# A nanobody meets a Variovorax protein, swap by swap

One tyrosine on the target touched all three binding loops of the starting nanobody. It lay in a strand of a carboxypeptidase regulatory-like domain-containing protein from Variovorax, at a site mixing hydrophobic side chains with charged ones.

Target sequence: MSDKFDARAPWDASFAARLPGKLLLVGLTYLDADGKLIDKQQIFGRIMSATPRDGISLRLEGRRTGERYSLPPDTRAFRKVRPGQYRLHATGEVVVDPDYTVTFTIQKQARRPPATIH

Starting nanobody: EVQLVESGGGLVQPGGSLRLSCTASGMIGWNNKMGWYRQAPGNQRELAATISNFGDTKYADSVKGRFTISRDKNTVYLQMNSLKPEDTAVYYCHLRIGILGLDDDNYWGQGTQVTVSS

Modelled complex:
């Protein structure tokens, strides 16, 4: 029971209202439907909007400049970080003075049932 | 598992209008595209319109200016105006669930018939 000692609501609206414009460093862990690791990725970018309906929308920077990506609407995982240079292990990119870090685990949905047998 | 439920097809005279809708049930994540493909008898299935979770739209040249795609959360709508006999087809709702930099999952509805005839 992951939140037995954590009664915080997933969405802190006051905190979220201050997120647009902030630089975010994101760790993503992708699992298949069985919970097996598919990939780990690091991305970063500016938060463009943060709402409970649409989640936390980013405009990506670095190698993915111009792409957009949405995160789940969960502010509990945000951690403020000290100013500095943060090196992304997967790409070698250096992120200067991110405002926050966050990590998410994304699990794929199960595939469609097998085809019908004749 | 994700399922797509379509509605709104039918028979209409040339110059008329129809509105299609499609609702995705289940967890579709925060990065996806929904839209409509169509297939006339004897032809390959072709894109009509798509819309991302960010609201970015794309239309086939043959429908631009006549069709408008819109979206509210897990429901996508296709407003079809100034319909022509050439628009006669089975229209399939399509959902693409994106995983950044990895293979995507694609889901299809069962299709709804649109017939434009005098």
């Amino acid at each position: 029971m992951s939140d037995k000692f954590d009664a915080r609501a997933p969405w802190d609206a006051s905190f979220a209202a201050r997120l647009p414009g902030k630089l975010l460093l994101v760790g993503l862990t992708y699992l298949d439907a069985d919970g097996k690791l598919i990939d780990k990725q690091q991305i970063f970018g500016r938060i463009m909007s943060a709402t409970p309906r649409d989640g936390i929308s980013l405009r990506l920077e670095g190698r993915r400049t111009g792409e957009r990506y949405s995160l789940p609407p969960d502010t509990r995982a945000f951690r403020k970080v000290r100013p500095g240079q943060y090196r992304l292990h997967a790409t070698g990119e250096v992120v200067v003075d991110p405002d926050y870090t966050v990590t998410f685990t994304i699990q794929k949905q199960a595939r469609r049932p097998p085809a019908t047998i004749h | 598992e994700v399922q797509l439920v379509e509605s709104g097809g039918g028979l209409v005279q040339p110059g008329g209008s129809l509105r299609l809708s499609c609702t995705a049930s289940g967890m579709i994540g925060w990065n996806n595209k929904m839209g409509w493909y169509r297939q006339a008898p004897g032809n390959q299935r072709e894109l009509a319109a798509t819309i991302s979770n960010f609201g970015d739209t794309k239309y086939a040249d043959s429908v631009k200016g006549r069709f408008t795609i819109s979206r509210d959360k897990n429901t996508v709508y296709l407003q079809m105006n100034s319909l022509k006999p050439e628009d006669t087809a089975v229209y399939y709702c399509h959902l693409r669930i994106g995983i950044l930099g990895l293979d995507d999952d694609n889901y299809w509805g069962q299709g709804t018939q649109v017939t434009v005839s005098s």

That tyrosine was the target's Y69, and the loops were the binder's CDR1, CDR2 and CDR3. Numbering runs sequentially along each chain, without an antibody scheme. A script chose the swaps and applied each set to the running best. All structures and binding effects here were computed rather than measured, so they may be mistaken.

## 1. M27F/N31Y/D56G

In CDR1, M27 made a backbone hydrogen bond to target Q109, while N31 lay against target Y69 and S70 and bonded to the latter's backbone. In CDR2, D56 formed a salt bridge with target R68. Replacing all three brought a large predicted loss. No reliable pose emerged, so the damage could not be traced to one swap.

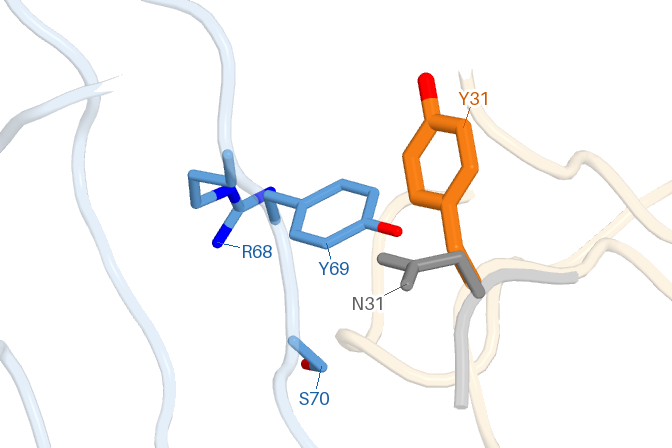
N31Y overlaid on the earlier pose near target R68, Y69 and S70, with the old side chain gray, the new one orange and target residues blue. Each close-up shows one of several predicted models, with close polar atoms joined by dashes; the discussion ignores those that don't recur across predictions.

## 2. D56T/L102G/D104T

Binder D56 paired with target R68, and in CDR3, L102 rested on target Y30 and D39 while D104 had no lasting partner. The modelled interface deteriorated sharply, leaving the nanobody's position uncertain. Losing a charge pair and a hydrophobic side chain together may have been too much.

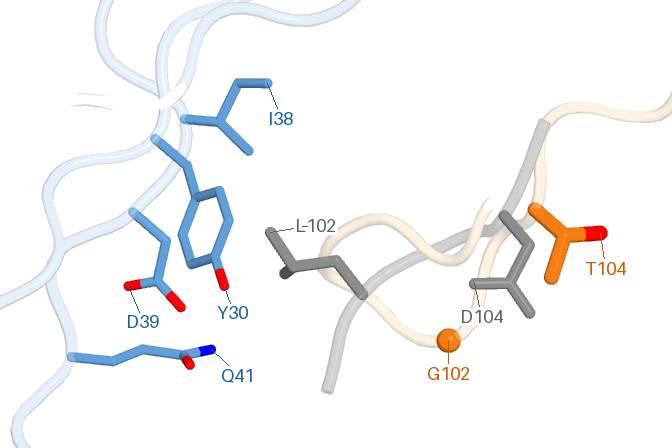
L102G/D104T overlaid on the earlier pose, with target Y30, I38, D39 and Q41.

## 3. G29I/D56T/I99L

G29 in CDR1 had no steady contact, D56 bridged to target R68, and I99 in CDR3 touched target Y30 and K108. The predicted loss was large, with no trustworthy pose. Glycine permits backbone shapes that isoleucine resists, so CDR1 may have been strained, though either other swap could have been responsible.

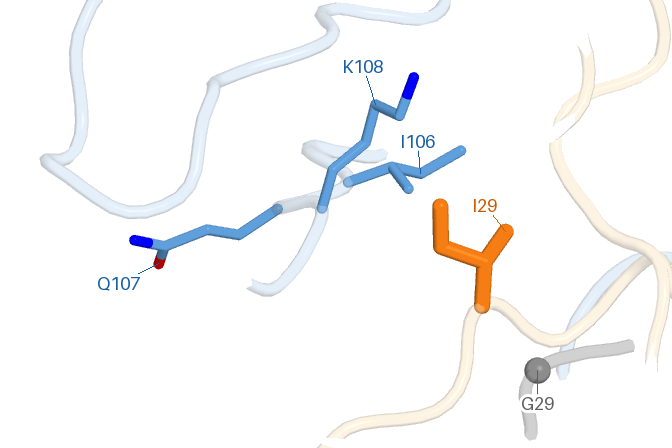
G29I with target I106, Q107 and K108.

## 4. L100F

L100 in CDR3 nestled against target I43, R64 and Y69, and its backbone bonded to target Q41. This swap alone caused a large predicted loss, and the complex could not be placed with confidence. Phenylalanine is also hydrophobic, which suggests the trouble was the size or shape of its rigid ring.

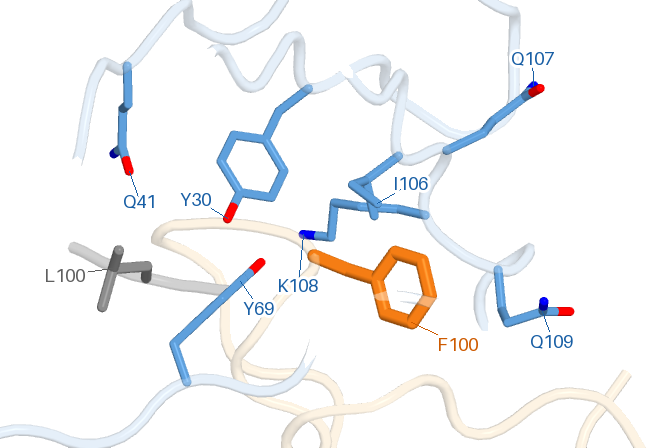
L100F overlaid on the earlier pose, with target residues including Y30, Q41 and Y69.

## 5. L100S/G101Y/D105N

Within CDR3, L100 leaned on target I43, R64 and Y69, G101 grazed target Q41 and R64, and D105 formed a salt bridge with target K108. The modelled interface deteriorated severely and gave no dependable contacts to inspect. Lost hydrophobic surface, added bulk and a missing charge were all plausible causes.

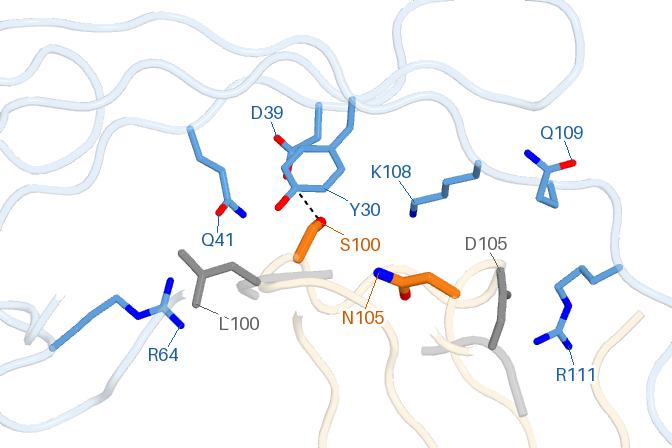
L100S and D105N with target residues including Q41, R64 and K108.

## 6. N31S/K33R

In CDR1, N31 touched target Y69 and S70 and bonded to the S70 backbone, whereas K33 had no regular partner. The result was a predicted loss.

Binder S31 still touched target Y69 but lost hold of S70, R33 found no partner, and W30 gained contact with target L71. The missing hydrogen bond may explain the decline, although neither swap was tested alone.

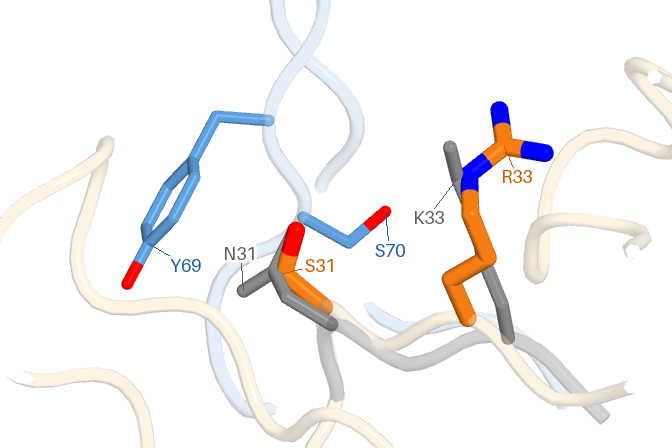
N31S/K33R with target Y69 and S70.

## 7. F54L/D56E/L102F

F54 in CDR2 covered target R68, Y69 and S70, beside the salt bridge from binder D56 to R68. In CDR3, L102 met target Y30 and D39. A large predicted loss followed, with no convincing pose. Each swap preserved hydrophobicity or charge, so side-chain shape probably mattered somewhere among them.

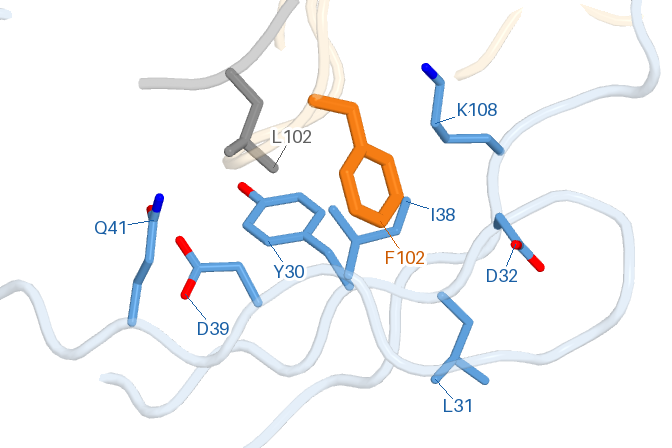
L102F overlaid on the earlier pose, with target residues including Y30, D39 and Q41.

## 8. N31S/I99Y/L102I

Binder N31 sat on target Y69 and S70, I99 on target Y30 and K108, and L102 on target Y30 and D39. The modelled interface improved, and this variant became the running best.

Binder Y99 kept the old partners and also reached target I106, while I102 touched only target Y30. This time S31 retained the bond to the target's S70 backbone. New backbone bonds joined binder G98 to target Y69 and binder L100 to target Y30. Binder W30 traded target R53 for L71, and F54 slipped off target S70. The tyrosine's broader surface plausibly helped, but the gain belonged to the whole set.

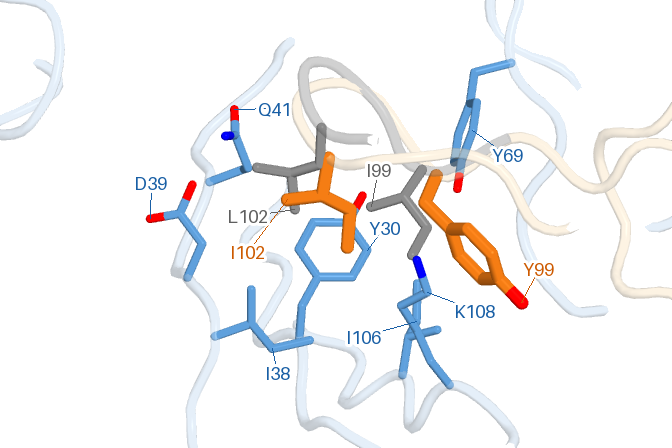
I99Y and L102I with target residues including Y30, D39, I106 and K108.

## 9. F54Q

In the new running best, the ring of binder F54 lay against target R68 and Y69. Glutamine there produced a large predicted loss.

Q54 made hydrogen bonds to target S57, R68 and S70, yet binder S31 and N53 lost their bonds to target S70, as did binder G98 to target Y69. The ring's packing probably steadied those neighbours. New hydrogen bonds can be poor compensation, because polar groups must give up water to form them.

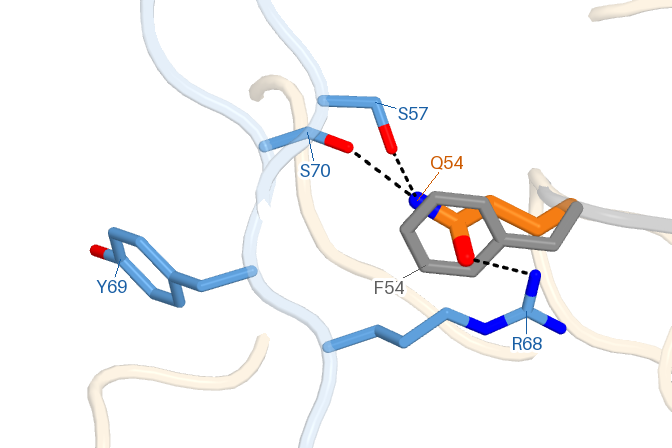
F54Q with target S57, R68, Y69 and S70.

## 10. Y99V

Y99 in CDR3 spanned target Y30, I106 and K108. With valine in its place, the modelled interface deteriorated greatly and no pose was credible. A short, branched side chain probably could not cover the same patch, which supports a role for the tyrosine's reach.

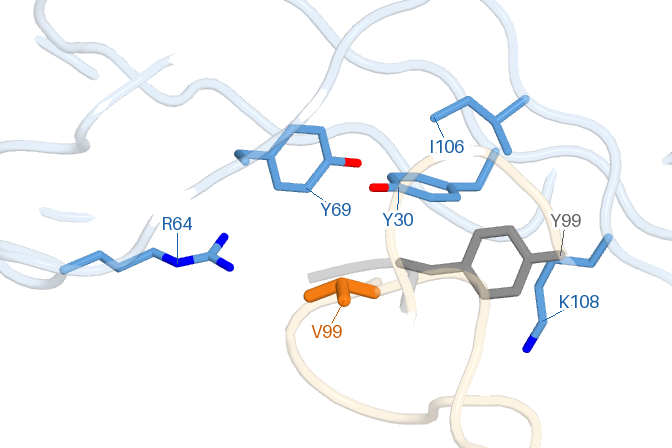
Y99V with target residues including Y30, I106 and K108.

## 11. G98D

G98 in CDR3 held target Y69 through a backbone hydrogen bond alone. Aspartate gave a predicted gain and was carried forward.

D98 kept that bond and also pressed against Y69. The backbone of binder L100 switched from target Y30 to Q41 and R64, and binder I102 picked up target Q41. D98 formed no salt bridge, so added packing or a less flexible loop seemed a likelier explanation than charge.

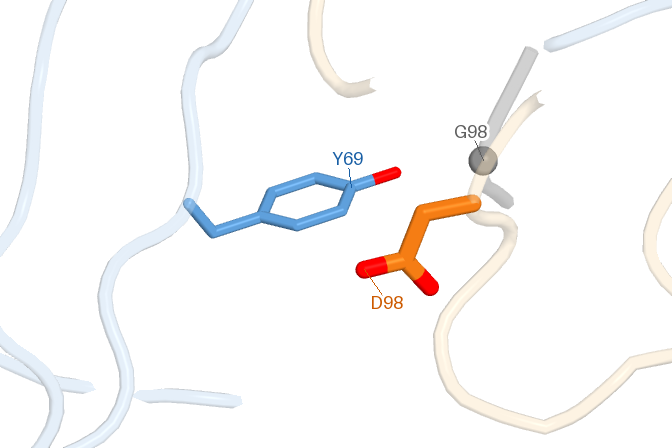
G98D beside target Y69.

## 12. S52T

S52 in CDR2 had no persistent contact with the target. Threonine left the prediction essentially unchanged, and the running best kept its serine. T52 likewise found no partner, so its extra methyl group probably had little to do. Contacts appeared from binder S31 to target S70 and binder I102 to target K108, without evident benefit.

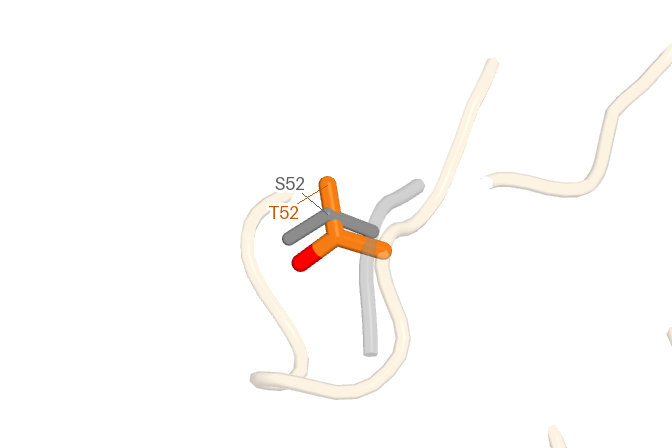
S52T, with no target residue near enough to draw.

## 13. D56W/D98F/I102Q

Binder D56 paired with target R68, D98 held target Y69, and I102 touched target Y30, D39 and Q41. The variant suffered a large predicted loss, and its placement was unreliable. The bulky rings might have crowded the interface, or glutamine might have suited the target's Y30 poorly.

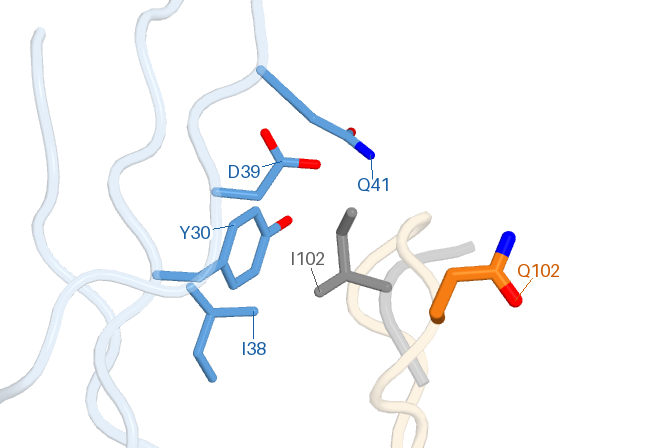
I102Q overlaid on the earlier pose, with target Y30, I38, D39 and Q41.

## 14. W30E/F54H

W30 in CDR1 spread across target R53 to G55 and S70 to P73, while binder F54 lay along target R68 to S70. The modelled interface deteriorated steeply.

E30 reached only target S70, L71 and P72, and H54 only target R68. Binder E1 also stopped leaning on target R112. The smaller, more polar side chains probably covered too little surface, though their shares of the loss could not be separated.

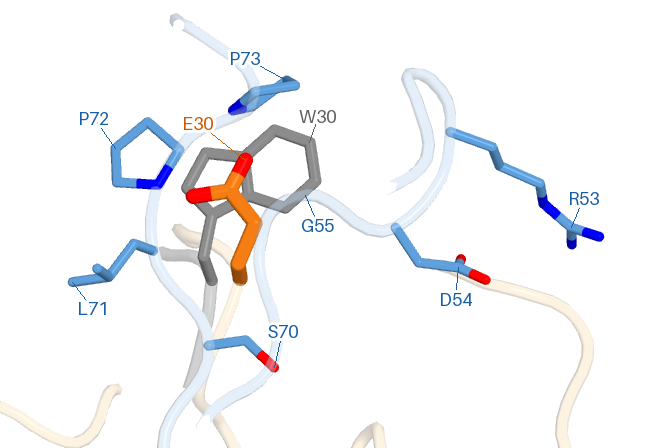
W30E with target R53 to G55 and S70 to P73.

## 15. D56Y/D98I

Binder D56 supplied the salt bridge to target R68, and D98 both touched and bonded to target Y69. The prediction came out about level, so neither swap was kept.

Y56 made a hydrogen bond to R68, and I98 preserved both interactions with Y69, while nearby CDR3 backbone bonds rearranged. Apparently neither negative charge was essential in this combination, a reason not to blame the earlier losses on binder position 56 alone.

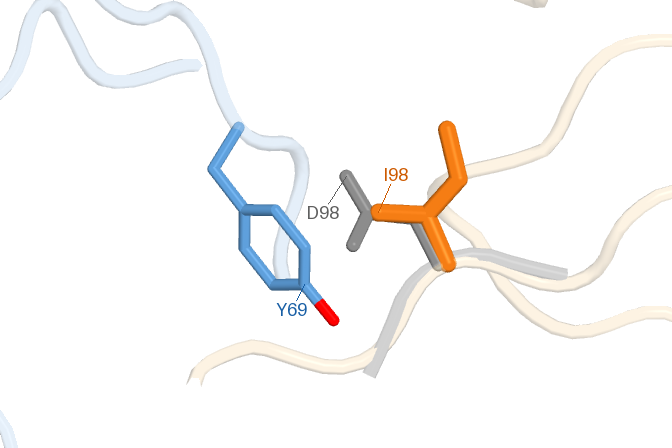
D98I beside target Y69.

## 16. K33R/L100I

K33 in CDR1 had no stable partner. L100 in CDR3 touched target I43, R64 and Y69, with backbone bonds to target Q41 and R64. The pair delivered a predicted gain and became the running best.

I100 kept that packing, extended it to target L28 and Q41, and moved its backbone bonding to target Y30. Some neighbouring CDR3 contacts lapsed, including D98's packing against target Y69, while binder E1 gained a backbone bond to target Q109. As R33 remained unengaged, isoleucine's shape was the likelier contributor, though no variant isolated it.

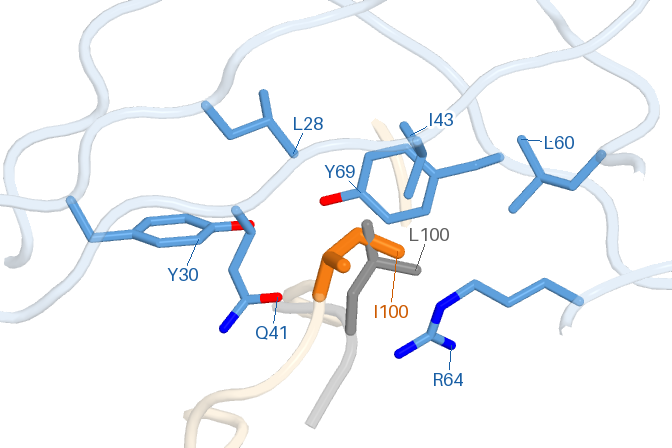
L100I with target residues including L28, Y30, Q41, I43, R64 and Y69.

## 17. S31G/F54I/D105T

Binder S31 touched target Y69 and bonded to the S70 backbone, F54 covered target R68 and Y69, and D105 paired with target K108. The predicted loss was large, and the pose was left unresolved. Disturbing contacts in all three loops at once may have removed too much support.

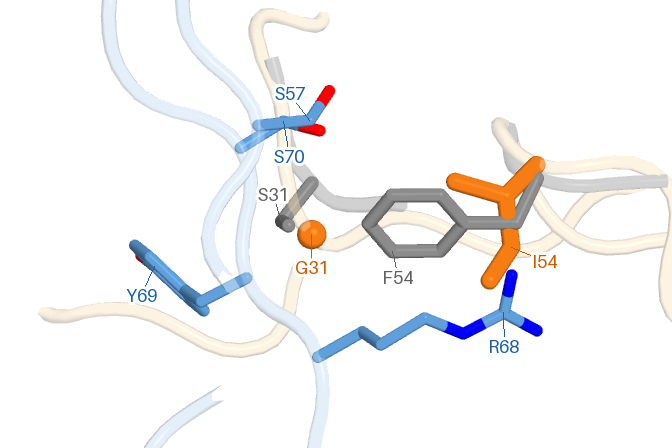
F54I and S31G overlaid on the earlier pose, with target S57, R68, Y69 and S70.

## What this target wants from a binder

The overall best was variant 16, which carried N31S/K33R/G98D/I99Y/L100I/L102I. It showed a large predicted gain over the start and a confidently modelled interface.

Final nanobody: EVQLVESGGGLVQPGGSLRLSCTASGMIGWSNRMGWYRQAPGNQRELAATISNFGDTKYADSVKGRFTISRDKNTVYLQMNSLKPEDTAVYYCHLRIDYIGIDDDNYWGQGTQVTVSS

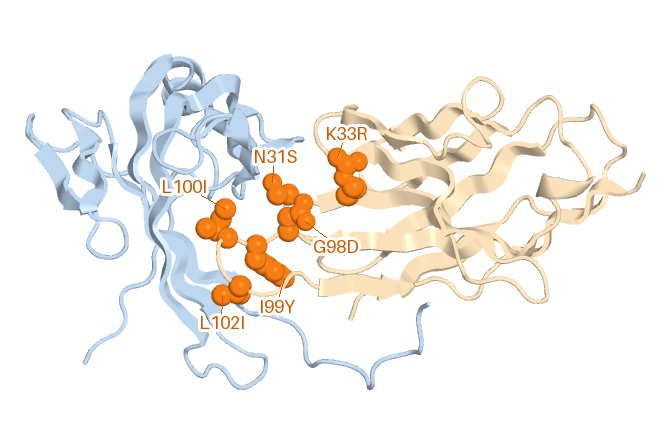
The final complex, with the target pale blue, the binder pale orange and side chains that differ from the start as orange spheres.

The predictions favored aromatic side chains at three binder positions: W30 over the target's D54, G55 and S70 to P73, F54 against its R68 and Y69, and Y99 across its Y30, I106 and K108. Binder position 100 did best with a branched aliphatic residue near target I43, R64 and Y69, and another at 102 rested on target Y30.

Polar contacts surrounded this packing. Binder S31 and N53 bonded to target S70, and the backbone at 98 bonded to target Y69, with aspartate preferred to glycine there. Binder E1, D56, D72 and D105 paired with target R112, R68, R53 and K108 respectively, although no swap tested any of those bridges alone.

The predictions argued most directly against glutamine at binder position 54, valine at 99 and phenylalanine at 100. They favored keeping the broad rings, fitting position 100 by shape, and avoiding trades of established packing for extra hydrogen bonds.